Designing a Minibinder for an Agaricales Gamma-Glutamylcyclotransferase

The target is a gamma-glutamylcyclotransferase from Agaricales, possibly a single domain of it, and the binder has 69 residues. All structures and binding effects here are computational predictions, with no experimental measurements behind them.

Target sequence: MESSSVERSRPMYFAYGSNLWLDQMRRRCPDSVLRGVGILRDWKWIITDRGYANIVPSPGDLVYGLVFDLSKSDEDTLDVYENVPIAYEKEYKAVEFGPLDTKSSSALEEVLIYIDHIRVTENKPKHEYIHRINRGIEDGIKHGVPESYFEKYFRSFIPADSANNAP

Starting design: QRRSGSRRSRRRRIRRLIRRIRQYYRLYRRALRAGNRDDAIHIAGNIELLIDVLARARTGDDDDDDFDR

Here is the predicted structure of the unmutated complex.
Amino acid sequence: MESSSVERSRPMYFAYGSNLWLDQMRRRCPDSVLRGVGILRDWKWIITDRGYANIVPSPGDLVYGLVFDLSKSDEDTLDVYENVPIAYEKEYKAVEFGPLDTKSSSALEEVLIYIDHIRVTENKPKHEYIHRINRGIEDGIKHGVPESYFEKYFRSFIPADSANNAP
Amino acid sequence: QRRSGSRRSRRRRIRRLIRRIRQYYRLYRRALRAGNRDDAIHIAGNIELLIDVLARARTGDDDDDDFDR
Repeated sequence: MESSSVERSRPMYFAYGSNLWLDQMRRRCPDSVLRGVGILRDWKWIITDRGYANIVPSPGDLVYGLVFDLSKSDEDTLDVYENVPIAYEKEYKAVEFGPLDTKSSSALEEVLIYIDHIRVTENKPKHEYIHRINRGIEDGIKHGVPESYFEKYFRSFIPADSANNAP
Repeated sequence: QRRSGSRRSRRRRIRRLIRRIRQYYRLYRRALRAGNRDDAIHIAGNIELLIDVLARARTGDDDDDDFDR
């Protein structure tokens, strides 16, 4: 059967934006399996003038992400949500990958990342995106992304919503 | 590369953009029917981007063409 021997070499997917929210990820990518946490060094998380997340080269900075196995069907669905290639393009980059607490074994893994090469200027988030990112921050912390990472890079764009905006 | 051959390439680009907008609109409606409001809003944002790209392509602004590369 053609699918089992070839398609299993598919790179894992590195989520850094609203797909940190596991409920959203589960709805979009029902075959996905969370494998751990990745770190992409010398890049920085921003909100662009489209009001959504991007990452841009930035020596000395870093981006944390959650790393998933995807089926081919999952990846095809993500390409639609990421409006490839108009909004984002697919890139393959080495990240430091491992489960929490096994940092000494973190090897570089080549992962799929969706990056916008055009919109690289910082701006405010779309209103609807704020709640999705806050859910993603919660899930990231639960799975080993340091809270200090989100405080340093996200909070200047994304206000916390627990104090004022529970629907 | 600017002017030569660009008229026919521009028309193909415009047609592809219109088809893509229609496809995303169908996905938007499907997300709404499924009660998936977050996805519907996200897809609507992508439709807005495609409409902006289409508008610039129709005015002949070739500098805004990044999907045809």

The starting design rests two helices against the target. From the first, Arg20 and Tyr24 reach the target's Val80, Asn83 and Val84. From the second, Asp39, His42, Ile43 and Asn46 gather around the target's Tyr81. On one side of this cluster, binder Asp38 and Ile41 meet target Arg132 and Glu128; on the other, binder Leu49 and Leu50 lie against the target loop carrying Ile86. Each trial mutates the best design so far, called the parent, and is compared with it.

1. Tyr24Val/Val53Thr is predicted to weaken binding. In the parent, Tyr24 packs against the target's Val80 and Asn83 and hydrogen bonds to both, whereas Val53 only grazes target Ile86. The variant cannot be placed reliably on the target. Valine lacks tyrosine's reach and hydroxyl, making position 24 the likelier cause, though the mutations are not separated.

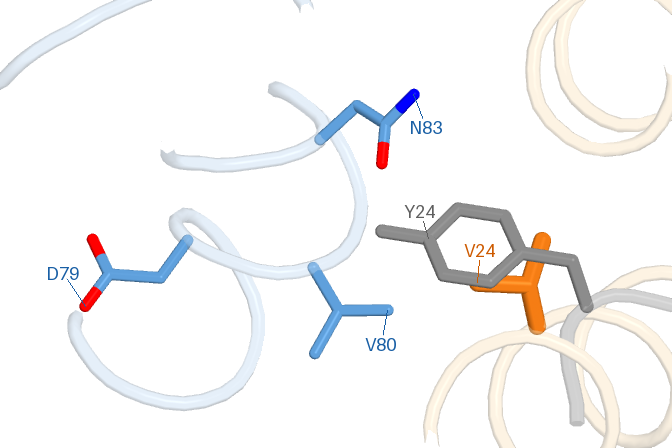
Tyr24Val beside target Asp79, Val80 and Asn83, with the old side chain gray, the new one orange and target residues blue. In every panel, a dashed line is a polar contact in that particular model; the discussion ignores those that don't recur across predictions.

2. With Asp38Asn/Glu48Leu, predicted affinity is much lower. Binder Asp38 lies against target Arg132, while Glu48 has no lasting contact. The variant's position is uncertain. Both mutations remove a negative charge, which may matter on a target surface rich in arginine.

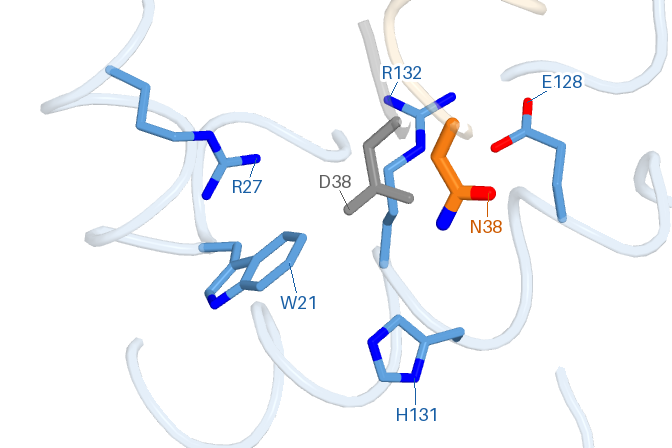
Asp38Asn with target Trp21, Arg27, Glu128, His131 and Arg132.

3. Leu27Tyr leaves predicted binding essentially unchanged. On the binder's first helix, leucine just brushes target Val80, and the larger tyrosine packs against it. Extra contact does not necessarily bring a gain, and the parent is kept.

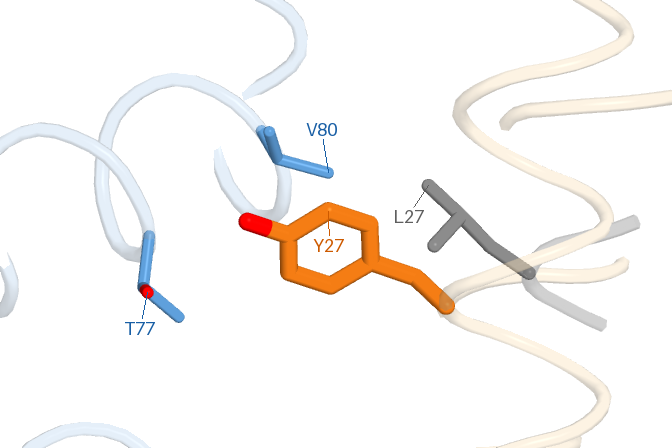
Leu27Tyr with target Thr77 and Val80.

4. Ile41Val/Asn46Arg is a much poorer predicted binder. The parent's Ile41 rests on target Glu128, and its Asn46 hydrogen bonds to the backbone of target Tyr81 while packing against Asn83. No dependable binding arrangement emerges. Valine only trims a methyl group, so a long, charged arginine in the central asparagine's place is the more plausible problem.

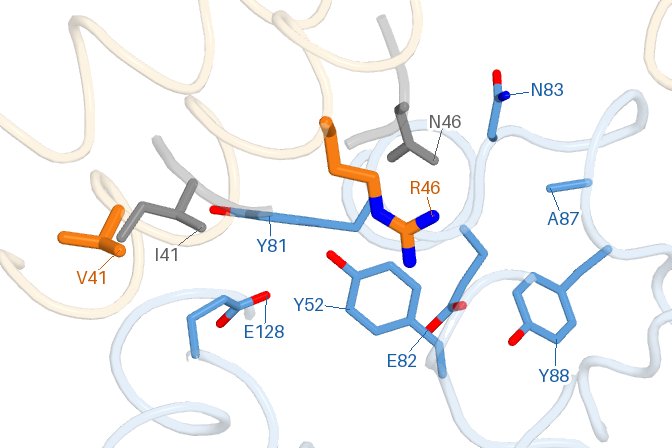
Asn46Arg and Ile41Val among target Tyr52, Tyr81, Asn83 and Glu128.

5. Leu50His comes out behind in the prediction. The binder's leucine makes a hydrophobic contact with target Ile86, and with histidine the complex is no longer modelled with confidence. This mutation stands alone, so the loss belongs to position 50, where a rigid, polar ring may fit poorly.

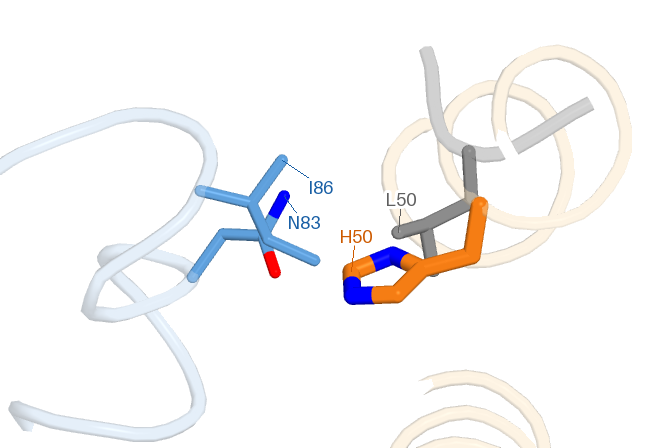
Leu50His with target Asn83 and Ile86.

6. Arg20Phe/Asp38Leu is predicted to be very harmful. Binder Arg20 hydrogen bonds to target Asn83 and the backbone of Val84, which a phenylalanine side chain cannot do. Leucine at 38 removes the negative charge beside target Arg132. The variant finds no convincing placement, and either substitution could be responsible.

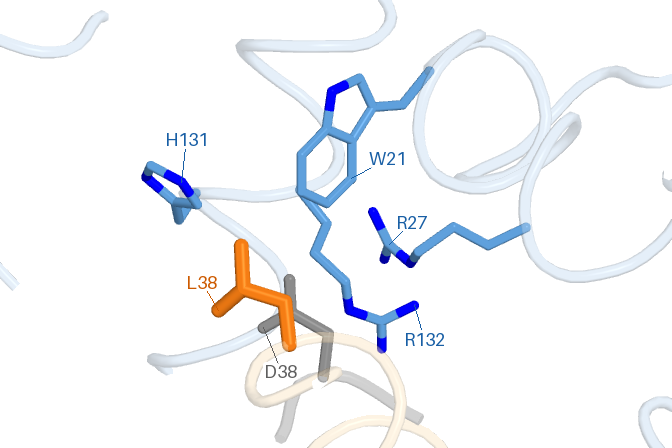
Asp38Leu with target Trp21, Arg27, His131 and Arg132.

7. Predicted affinity is far lower for Tyr24Trp/Asp39Asn. Tryptophan is bulkier than Tyr24 and lacks its hydroxyl. Binder Asp39 forms a salt bridge with target Arg28 and both packs against and hydrogen bonds to Tyr81; asparagine keeps the shape but loses the charge. With two well-connected residues changed and no reliable model, the blame cannot be divided.

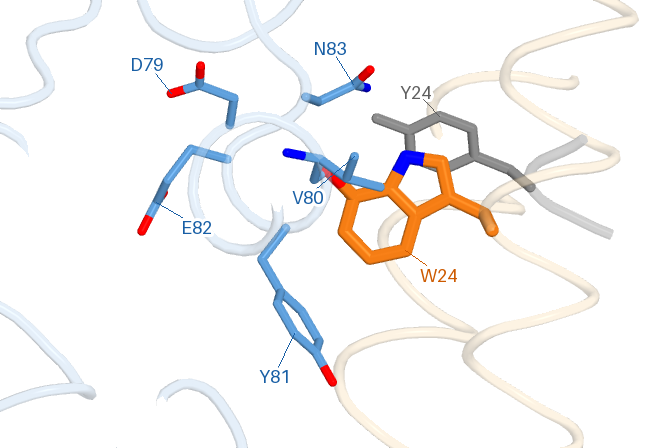
Tyr24Trp beside the target stretch from Asp79 to Asn83.

8. Arg20Asp/Leu49Thr is predicted to weaken binding, and how this variant would sit is unclear. Aspartate is short and cannot donate the hydrogen bonds that Arg20 offers the target loop. Binder Leu49 nestles against target Arg50, Ile86 and Ala87, a patch that the smaller, more polar threonine probably fills less well.

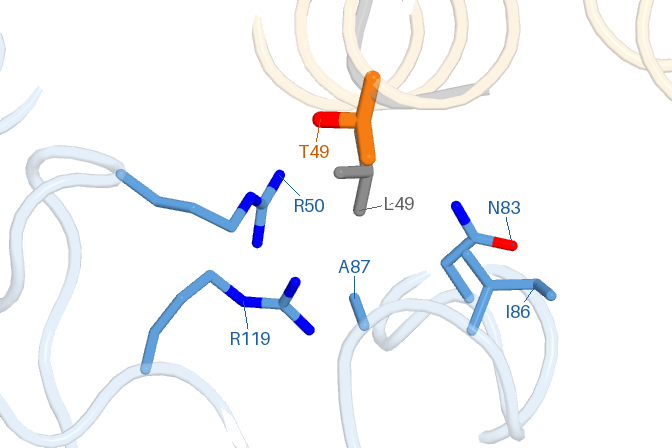
Leu49Thr, laid onto the parent's pose, with target Arg50, Ile86 and Ala87.

9. His42Ile/Leu50Phe falls far behind in the prediction, with no trustworthy model of the complex. Isoleucine cannot reproduce the hydrogen bond from binder His42 to the backbone of target Tyr81. Phenylalanine, like the histidine of trial 5, puts a ring next to target Ile86. Lost polarity, added bulk or both may be involved.

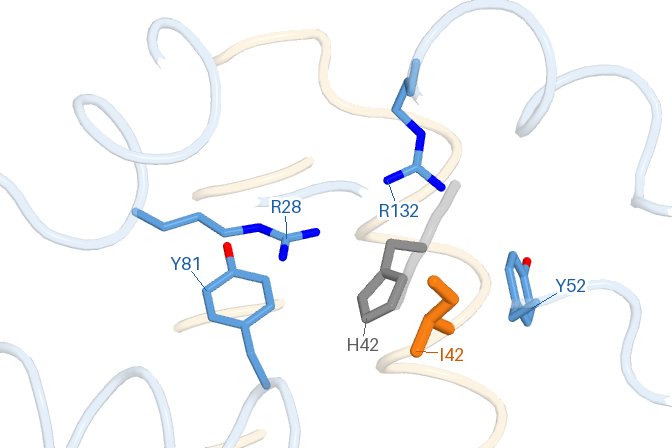
His42Ile with target Arg28, Tyr52, Tyr81 and Arg132.

10. His42Thr/Arg58Lys is predicted to strengthen binding greatly. Binder Thr42 trades histidine's bond to the target Tyr81 backbone for hydrogen bonds with target Arg28 and Arg132. Position 58 has no stable contact before or after, which suggests, without proving, that threonine drives the gain. Threonine is branched like the isoleucine of trial 9, but its hydroxyl can accept bonds from arginines. This variant becomes the parent.

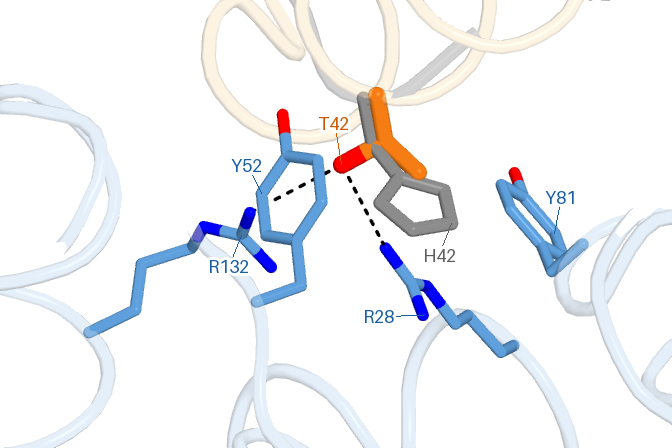
His42Thr with target Arg28, Tyr52, Tyr81 and Arg132.

11. Gln23Phe is a better predicted binder. Glutamine makes no consistent contact from the binder's first helix, whereas phenylalanine packs against target Val80, next to binder Tyr24. Covering this hydrophobic side chain probably explains the gain, although approaching it from position 27 made no difference in trial 3. The mutation is carried forward.

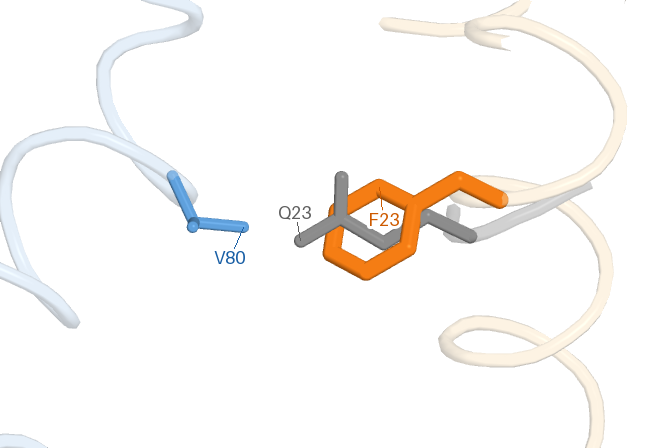
Gln23Phe with target Val80.

12. For Asp39Lys/Leu49Ile, predicted affinity is sharply lower. In the current parent, Asp39 forms salt bridges with both target Arg27 and Arg28 and still engages Tyr81, while Leu49 lies on target Ile86 and Ala87. The variant's placement is unresolved. A positive lysine facing two arginines is the likelier culprit, but isoleucine's different branching may contribute.

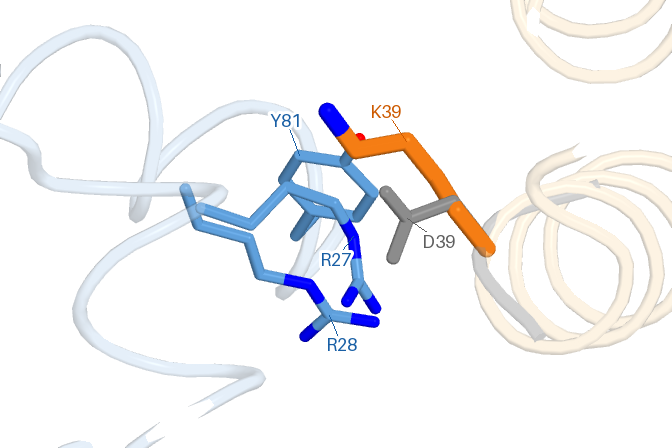
Asp39Lys, laid onto the parent's pose, with target Arg27, Arg28 and Tyr81.

13. Asp65Val is predicted to be harmless, with no clear benefit. The position lies in the binder's acidic tail, where neither side chain holds a contact with the target. The parent stays.

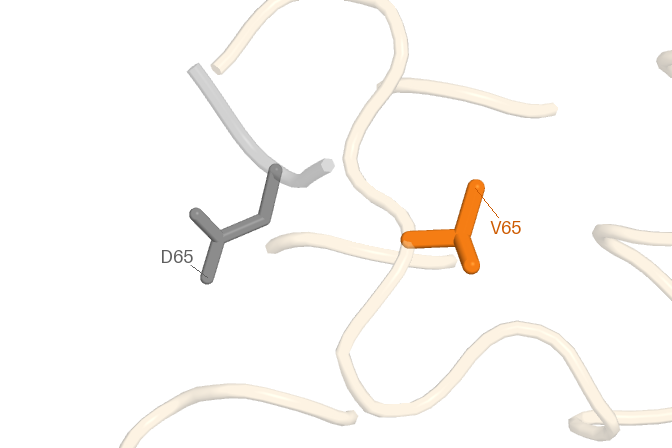
Asp65Val, with the parent laid onto the variant's pose and no target residue close enough to draw.

14. Ile41Asn/Gly45Ser comes out ahead in the prediction. Binder Asn41 rests on target Glu128, as isoleucine did. Gly45 scarcely reaches target Arg50, but Ser45 hydrogen bonds to it through both backbone and side chain, and packs against target Tyr52. Binder Glu48 also gains a salt bridge with target Lys126. The new contacts point toward serine, though neither mutation is tested alone. Both enter the parent.

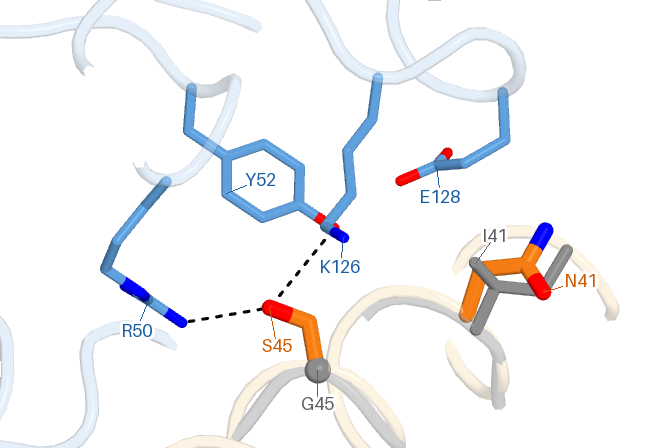
Gly45Ser and Ile41Asn with target Arg50, Tyr52, Lys126 and Glu128.

15. Arg37Thr/Asp65Val makes little difference to predicted affinity. Neither binder position engages the target steadily, before or after, even though 37 adjoins the interface residue Asp38. The mutations are not kept.

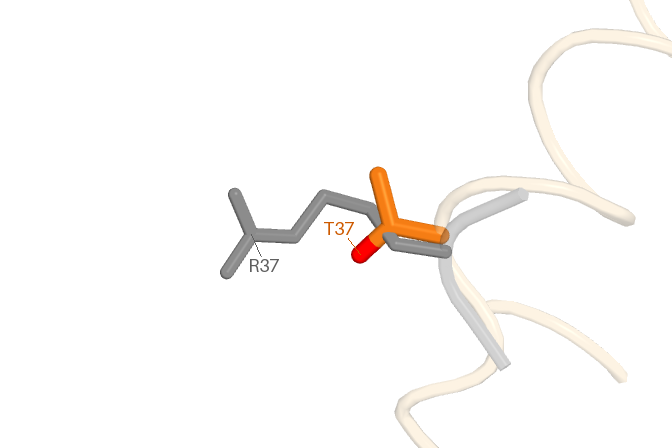
Arg37Thr, with no target residue close enough to draw.

16. Leu50Thr is predicted to be about neutral. Binder position 50 exchanges packing on target Ile86 for a hydrogen bond to target Asn83. Elsewhere, binder Ser45 loses its backbone bond to target Arg50, and binder Glu48 its salt bridge to Lys126, so gains and losses may cancel. Since threonine is tolerated, histidine's trouble in trial 5 seems more a matter of shape than polarity. Leucine stays.

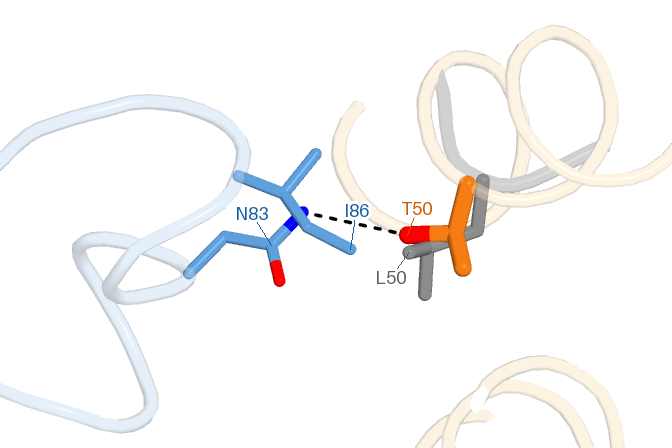
Leu50Thr with target Asn83 and Ile86.

17. Arg30Gln comes out level in the prediction. Neither side chain at this first-helix position keeps in touch with the target, so removing the charge seems to matter little. The parent is retained.

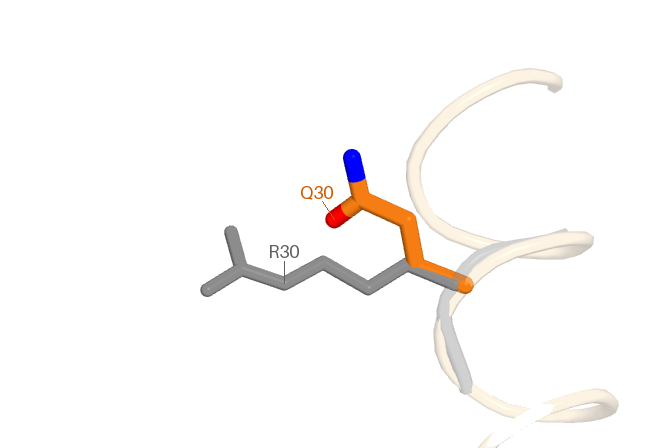
Arg30Gln, with no target residue close enough to draw.

The best design overall comes from trial 14 and carries Gln23Phe/Ile41Asn/His42Thr/Gly45Ser/Arg58Lys. It is a far better predicted binder than the start, and its interface is modelled with confidence.

Final design: QRRSGSRRSRRRRIRRLIRRIRFYYRLYRRALRAGNRDDANTIASNIELLIDVLARAKTGDDDDDDFDR

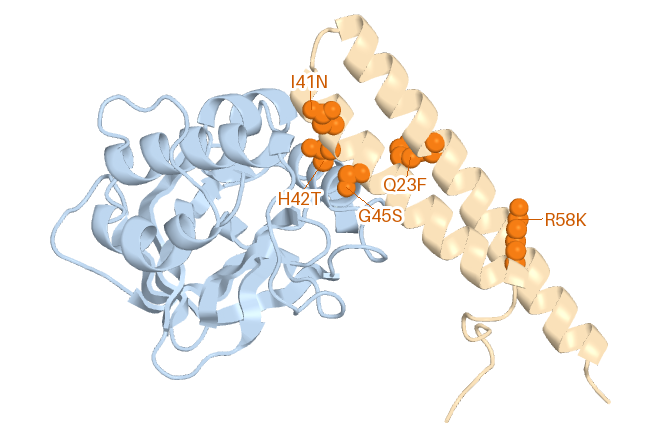
The final complex, with the target pale blue, the binder pale orange and side chains that differ from the start as orange spheres.

The predictions favor a binder that surrounds the target's Tyr81 and offers oxygen atoms to the nearby arginines. That means an acidic Asp39 facing target Arg27 and Arg28, a small hydroxyl-bearing Thr42 between target Arg28 and Arg132, hydrophobic Ile43 on the tyrosine, and a compact Asn46 bonding to its backbone. Alongside, binder Asp38 sits by target Trp21, His131 and Arg132, although it is also close to the like-charged Glu128. Binder Asn41, Ser45 and Glu48 extend the polar face to target Glu128, Arg50 and Lys126.

Around target Val80 and the following loop, the predictions favor aromatic Phe23 and Tyr24, a long hydrogen-bond donor in Arg20, and Leu49 against target Ile86 and Ala87. Binder position 50 accepts leucine or threonine.

They argue against rings at binder position 50, removing or reversing the negative charge at 38 and 39, a long cation at 46, a purely hydrophobic residue at 42, and the replacements tried for Arg20, Tyr24 and Leu49. Apart from histidine at 50, these warnings rest on paired mutations and are less certain individually. The changes tried at binder positions 27, 30, 37 and 65 offer no clear predicted gain.